The target here is a PH domain-containing protein from [Clostridium] fimetarium, and the sequence may cover just one of its domains: MCIWLMFEEFTPISLKLSNNQIVAEHLKVEYAINIDDIKEIKIITQLPRTQKRMGTGMDKLEKGSFSVDGYGDCDLCLNPQNKTFIVVTTASNTYFLSDEDNAVTQKVYEEVEKSNIIYH
The binder is a 70-residue minibinder, and this is the starting design: SREEEFFRLFREFIRILLEYKERLKEAGKNRHDELLDIVVNTFAEYVENGEDPEEIVRKLRSRLEALLNQ

The predicted pose of the binder on its target:
Amino acid sequence: MCIWLMFEEFTPISLKLSNNQIVAEHLKVEYAINIDDIKEIKIITQLPRTQKRMGTGMDKLEKGSFSVDGYGDCDLCLNPQNKTFIVVTTASNTYFLSDEDNAVTQKVYEEVEKSNIIYH
Amino acid sequence: SREEEFFRLFREFIRILLEYKERLKEAGKNRHDELLDIVVNTFAEYVENGEDPEEIVRKLRSRLEALLNQ
């Protein structure tokens, strides 16, 4: 019924660092990315065009499996109306992520990037 | 008003959902699908039956505590 759509629309997307992992989640979707497995992280301000494969696509929420122009099939957990997104690449996957708060997305990027520099 | 009560209660349900989601993770329990079902179905009971907000919140928390302790 319409009640679960209300929970989808009004439950905030969460992006955080916990236990040496980037954790992105929204309701049943959760991506836990070990920082040690990250080959590349970058921050972008323009989301490439996305096409849903197997997931949820709403005006303020894209989560699950999507095709992303220039990247192929990726895993998303983001608000496409946000101004700031991180792109996380591992050996086996590429993730496009954001928090509801652009500042939180920026902080996660900075903390992970700082960690990568230290391991240089 | 009825609309004000509805949205206040809905926001409280979201807060409780997020609280228990964290408690499940801390307990090492992978029962997030059951958690969501309980929250959504309990809110549906309020919508359909017009139950007292404080009673339906107590019912929700009781159901979620049972989930944690099972």

Everything below, structures and outcomes alike, is a model's prediction; nothing was measured in a lab.

The site on the target is mostly greasy. Its helices offer I3, W4, M6, F7 and F10, and nearby loops add T11, P12, L27 and K28. Around that patch sit charges, chiefly K16, E25 and E30 on strands. The binder meets it with two helices. On helix 1, F6, F10, F13, I14 and L18 cover the greasy part, while K21, E22 and K25 reach the charges. On helix 2, L36, V39, V40, F43 and V47 continue the greasy contact, and D33 sits against target K28. Each mutant was built on the baseline, meaning the best design so far, which at first was the starting design.

The first mutant was L17I + E22P, both on helix 1. L17 made only light contact with target F7, T11 and L27, while E22 formed a salt bridge with target K16 but sat close to E25, a like charge. When it came to L17I + E22P, binding to the target was predicted to stay about where it was, so the baseline didn't change. I17 settled against target F7, and P22 touched nothing steadily. Losing E22's attraction to K16 may have been offset by losing its repulsion from E25.

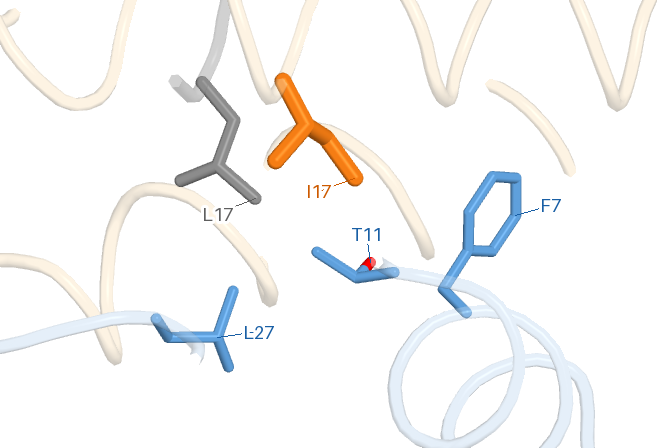
L17I up close, with the old side chain in gray, the new one in orange, and target residues F7, T11 and L27 in blue. Each close-up shows one of several predicted models, with close polar atoms joined by dashes; only those that persist from model to model count as bonds in the text.

Next came I14G + L17F. I14 lay against target F7 and F10, in the middle of helix 1's greasy face, with L17 lightly placed beside it. The variant was annotated as strongly affinity-lowering, a prediction that left the baseline alone. The model no longer settled on a binding pose. Glycine has no side chain to cover two phenylalanines, which probably hurt, though L17F may share the blame.

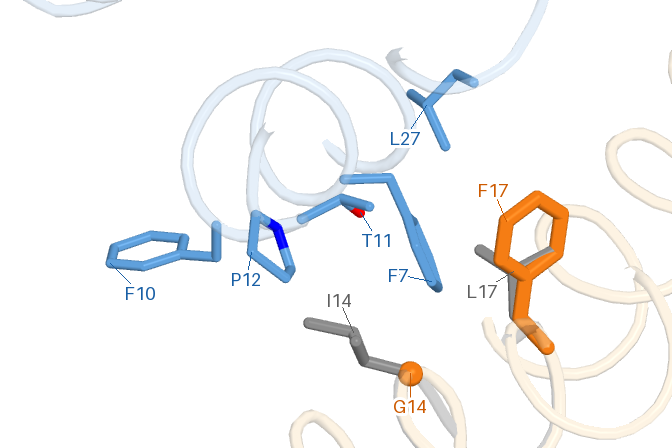
I14G and L17F laid onto the earlier design's pose, near target residues F7, F10, T11, P12 and L27.

F13G + K25R also fell on helix 1. F13 packed against target F7. K25 bridged to target E25 and E30, with the like-charged K16 nearby. This mutant was predicted to show weaker binding than the baseline, which stayed in place. G13 touched nothing steadily, and R25 kept E25 but not E30. The lost aromatic ring is a likely cause, but the pair can't be separated here.

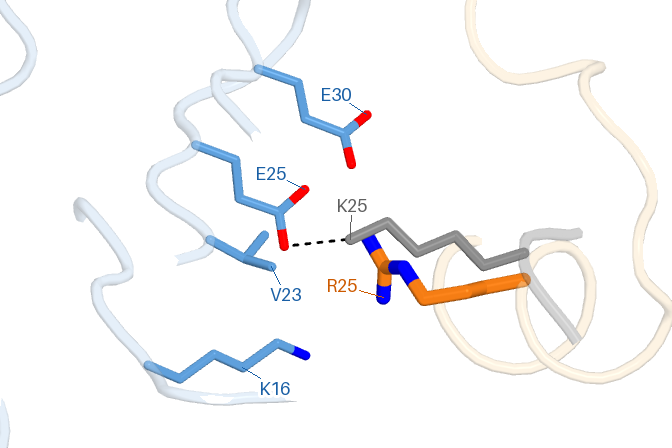
K25R beside target residues K16, V23, E25 and E30.

F6M + D33Y changed one residue on each helix. F6, near the start of helix 1, packed on target M6; D33, early in helix 2, lay against target K28. Binding to the target was predicted to get much worse, and the baseline held. With no dependable pose, there were no new contacts to read. D33Y did remove a negative charge beside a lysine, which may have mattered.

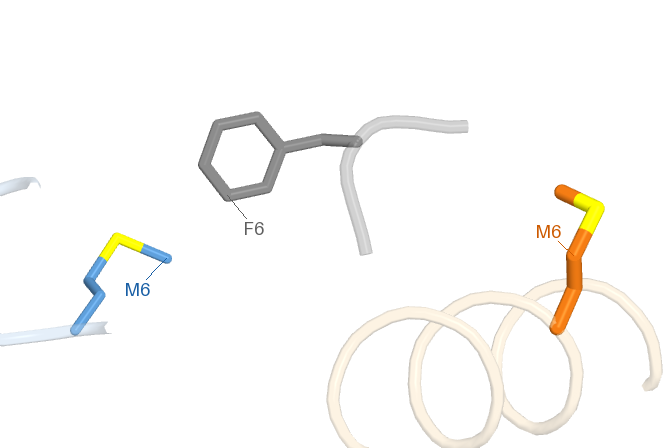
F6M laid onto the earlier design's pose, near target residue M6.

F43N + V47I sat on helix 2, where F43 packed on target I3 and F7, and V47 on I3. The variant was annotated as affinity-lowering by a wide margin, again only a prediction, and wasn't carried forward. The predicted pose fell apart. A polar asparagine in a greasy pocket is a plausible reason, with V47I's share unknown.

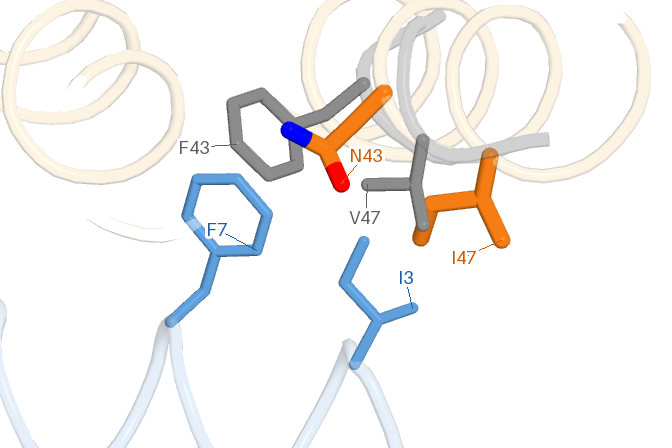
F43N and V47I near target residues I3 and F7.

F10L + L36F paired a swap on each helix. F10 touched target M6, F7 and F10, and L36 rested on target L27 and K28. The mutant's predicted binding was far weaker than the running best's, so the baseline stayed. Yet L10 kept all three of its neighbors, while F36 kept L27 and lost K28. K25 also lost its bridge to target E30. The bulkier ring at 36 may have fitted poorly, but the contacts don't settle it.

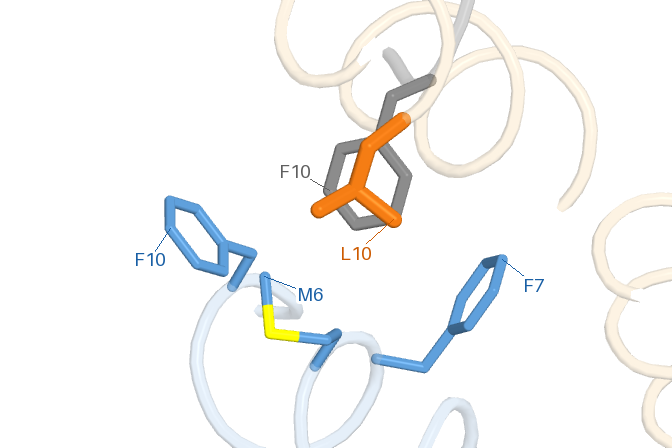
F10L beside target residues M6, F7 and F10.

L17P + K25R returned to helix 1. L17 was the light toucher of target F7, T11 and L27; K25 held target E25 and E30. Binding was predicted to get much worse, and neither swap was kept. No trustworthy pose came back. Proline usually sits badly inside a helix, a possible cause here, even though E22P had been tolerated.

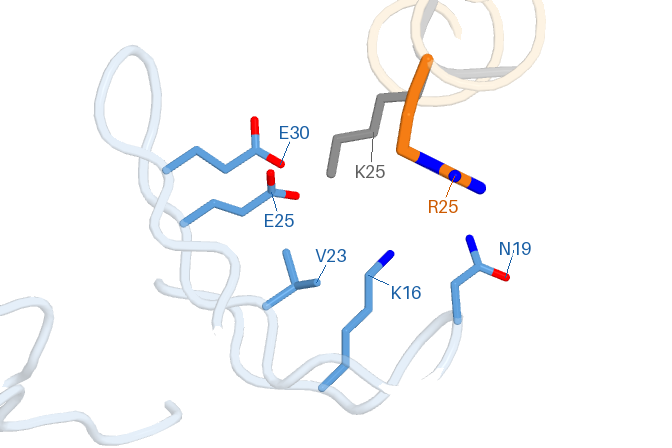
K25R laid onto the earlier design's pose, near target residues K16, N19, V23, E25 and E30.

L17Y + D37E tried a larger, partly polar ring at 17 and a longer acid at 37, on helix 2. D37 had no steady contact with the target. The variant was annotated as strongly affinity-lowering by the model, and the baseline carried on. The pose was lost. Since D37E kept the charge, Y17's extra bulk is the likelier problem, but that's an inference.

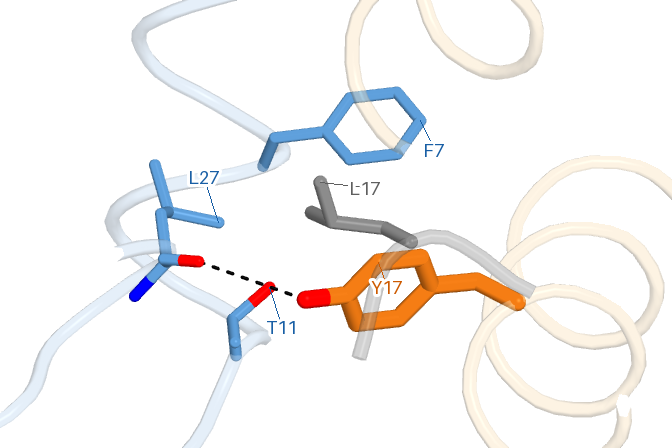
L17Y near target residues F7, T11 and L27.

L18K + V47I touched both helices. L18 packed on target P12, and V47 on target I3. This mutant was predicted to show much weaker binding than the baseline, which was left unchanged. The interface couldn't be modelled with confidence. Putting a charged lysine against a greasy proline is a reasonable suspect, though V47I came along too.

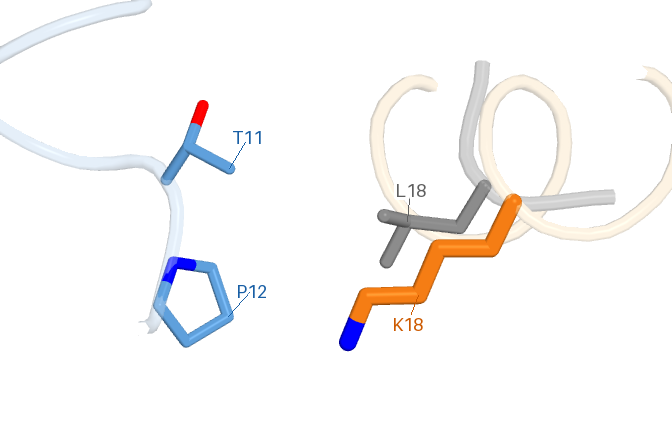
L18K near target residues T11 and P12.

D33H + F43H put histidine at two helix 2 positions. D33 lay against target K28, and F43 packed on target I3 and F7. Binding to the target was predicted to get far worse, and the baseline stood. No reliable pose emerged. Histidine is more polar than phenylalanine, so it probably suited the greasy pocket less well, while D33H also gave up a negative charge near K28.

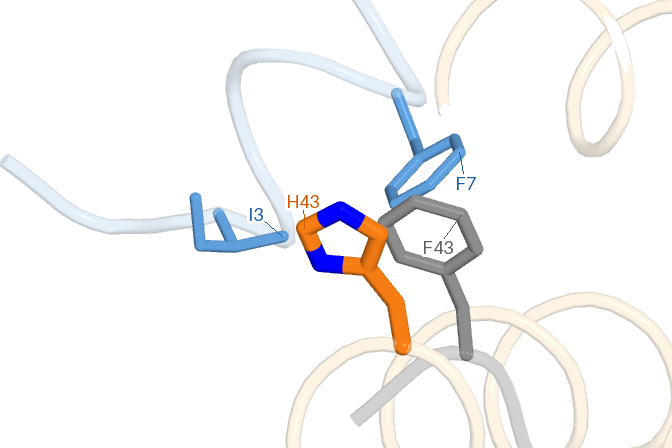
F43H near target residues I3 and F7.

E22A + F43L tested a small residue on helix 1 and a greasy but ringless one on helix 2. E22 bridged to target K16 with E25 close by; F43 covered target I3 and F7. The variant was annotated as affinity-lowering, with a large predicted drop, and the baseline was kept. The pose was unreliable. Leucine stays greasy but is smaller than phenylalanine, so the pocket may want the full ring.

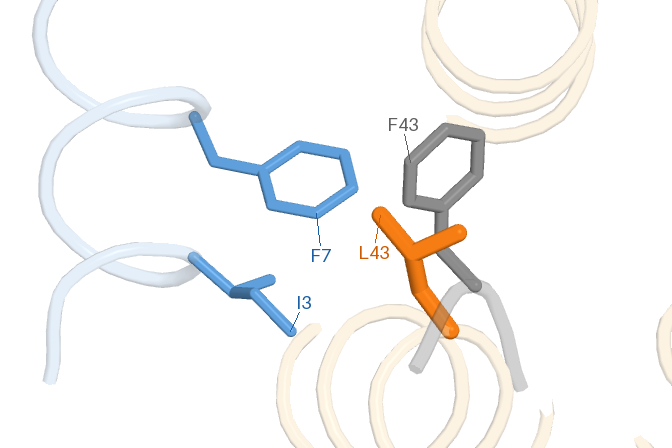
F43L near target residues I3 and F7.

K25G + E48D came next. K25 held target E25 and E30 from helix 1, while E48, late in helix 2, had no steady contact. The mutant was predicted to show weaker binding than the baseline, so it was dropped. G25 reached nothing, and D48 was as idle as E48. I14 also let go of target F10. Losing the positive charge opposite two glutamates is the likely reason.

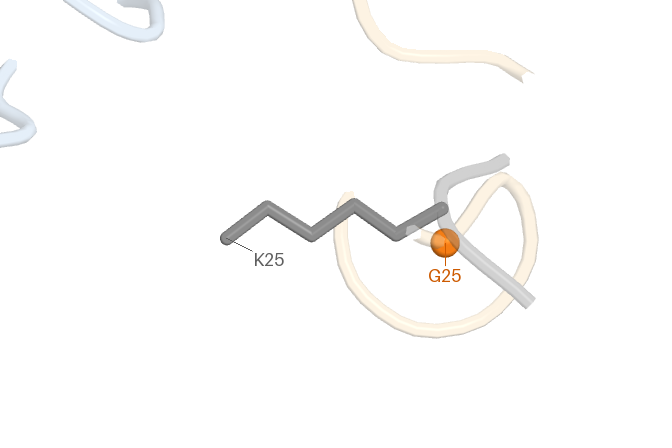
K25G, with the old binder laid onto the new pose and no target residue close enough to be drawn.

F6V + L17E changed two more helix 1 positions: F6, which packed on target M6, and L17, with its light contacts to target F7, T11 and L27. Binding was predicted to get much worse, and the baseline didn't move. The model gave no pose worth trusting. A negative charge at 17, next to greasy F7 and L27, looks unfavorable, though F6V can't be cleared.

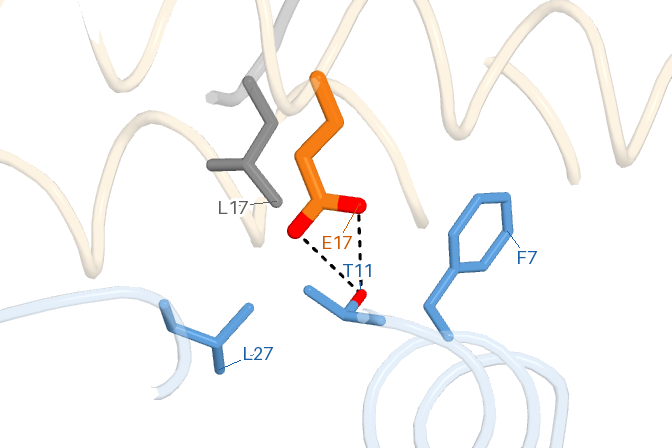
L17E near target residues F7, T11 and L27.

F13L + L36F joined the two helices again. F13 packed on target F7, and L36 on target L27 and K28. The variant was annotated as strongly affinity-lowering in the model's view, so the baseline remained. L13 still touched F7, and F36 now reached target W4, F7 and L27, but K25 lost its bridge to E30. More greasy contact didn't bring a better prediction, and the contacts don't fully explain why.

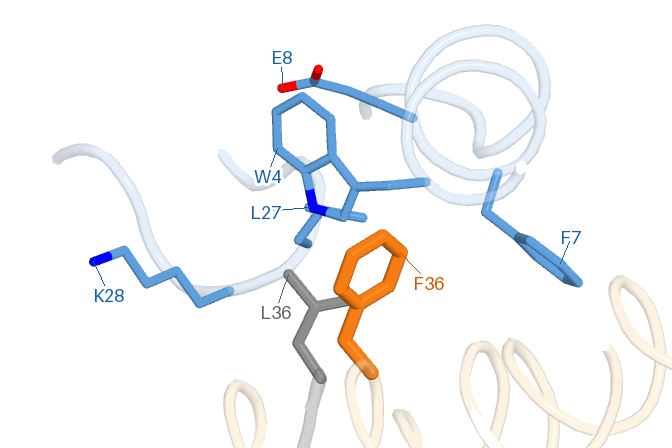
L36F beside target residues W4, F7, E8, L27 and K28.

F6M + L36V revisited two familiar positions: F6 on target M6, and L36 on target L27 and K28. This mutant was predicted to show stronger binding than the running best, and both swaps became part of the new baseline. M6 had no steady contact, while V36 touched target W4, L27 and K28. D37 gained a salt bridge with K28, though I14 lost target F10. Valine's smaller size may have suited this spot, but the two swaps weren't tested apart.

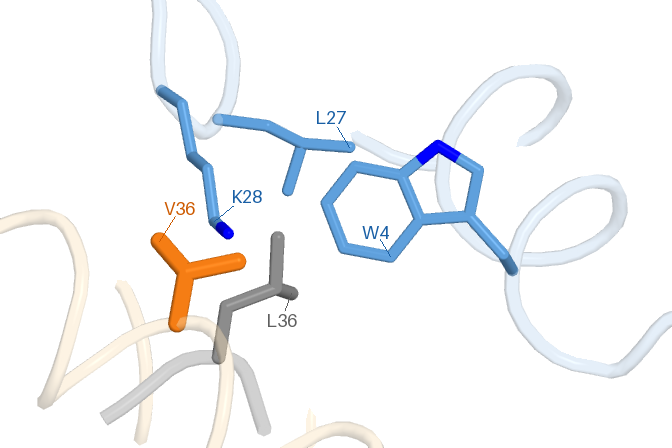
L36V beside target residues W4, L27 and K28.

F10L + K25R was built on that new baseline. F10 packed on target M6, F7 and F10; K25 bridged to target E25, with K16 close by. Binding to the target was predicted to get better, and both swaps were carried forward. L10 kept all three contacts, and R25 now bridged to both E25 and E30. The binder's M6 also came to rest on the target's M6. Arginine's longer reach may have helped it hold both acids.

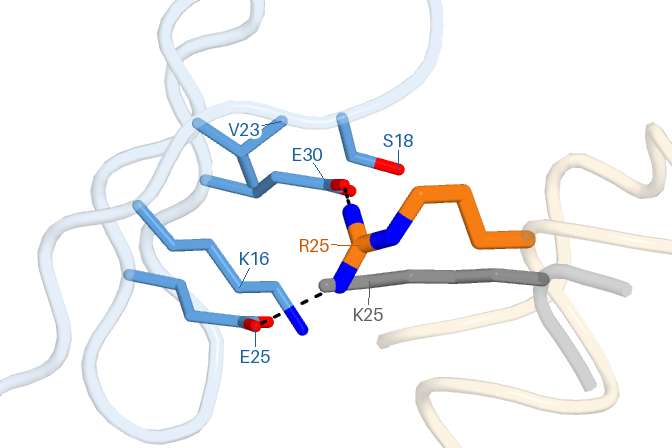
K25R beside target residues K16, S18, V23, E25 and E30.

L18F + K21V altered helix 1 once more. L18 packed on target P12. K21 bridged to target E25, packed on L27, and its side chain hydrogen-bonded to L27's backbone. The variant was annotated as affinity-lowering, again a large predicted loss, so neither swap was kept. F18 touched both T11 and P12, but V21 held nothing. Valine has no charge to offer E25, which is the likely cost.

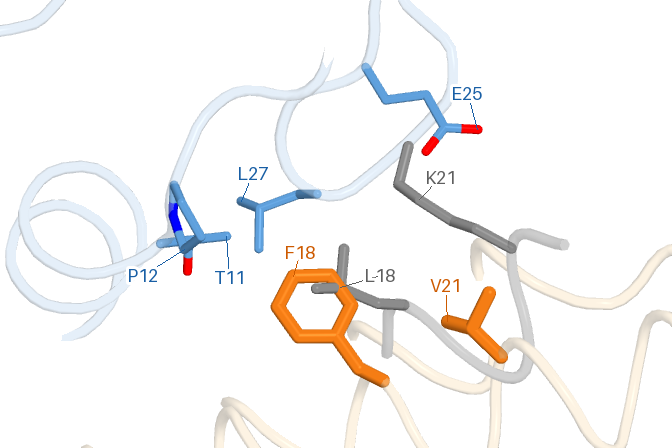
L18F and K21V near target residues T11, P12, E25 and L27.

That left the design carrying F6M, F10L, K25R and L36V as the best overall, predicted to bind far better than the start: SREEEMFRLLREFIRILLEYKERLREAGKNRHDELVDIVVNTFAEYVENGEDPEEIVRKLRSRLEALLNQ

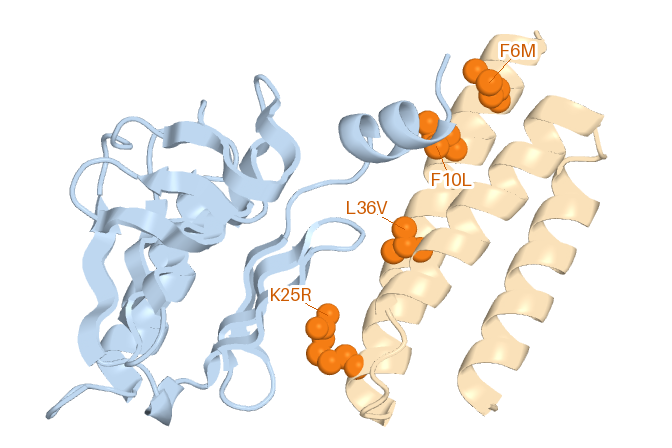
The whole final complex, with the target in pale blue, the binder in pale orange, and the side chains that differ from the start as orange spheres.

So what does this target seem to want? The predictions favor a greasy core, with F43 over target I3 and F7: asparagine, histidine and leucine there all came with large predicted losses, each alongside another swap. They also favor keeping F13 and I14 against F7, and a greasy residue of leucine's size at 18, by P12. At 10, leucine can do the job; its one poor showing came with L36F. At 36, valine looks better than phenylalanine, which fared badly twice.

At the charged edge, a positive residue at 25 suits E25 and E30. Arginine did well only in the last baseline, and its earlier failures came with F13G or L17P. K21 is worth keeping for E25 and L27, and an acid at 33 for K28.

Position 17 is best left as leucine or isoleucine, since phenylalanine, tyrosine, proline and glutamate all sat in mutants with large predicted losses. V47I also appeared only in poor pairs, so valine is the safer choice. Because every mutant carried two swaps, these are leanings, not proofs.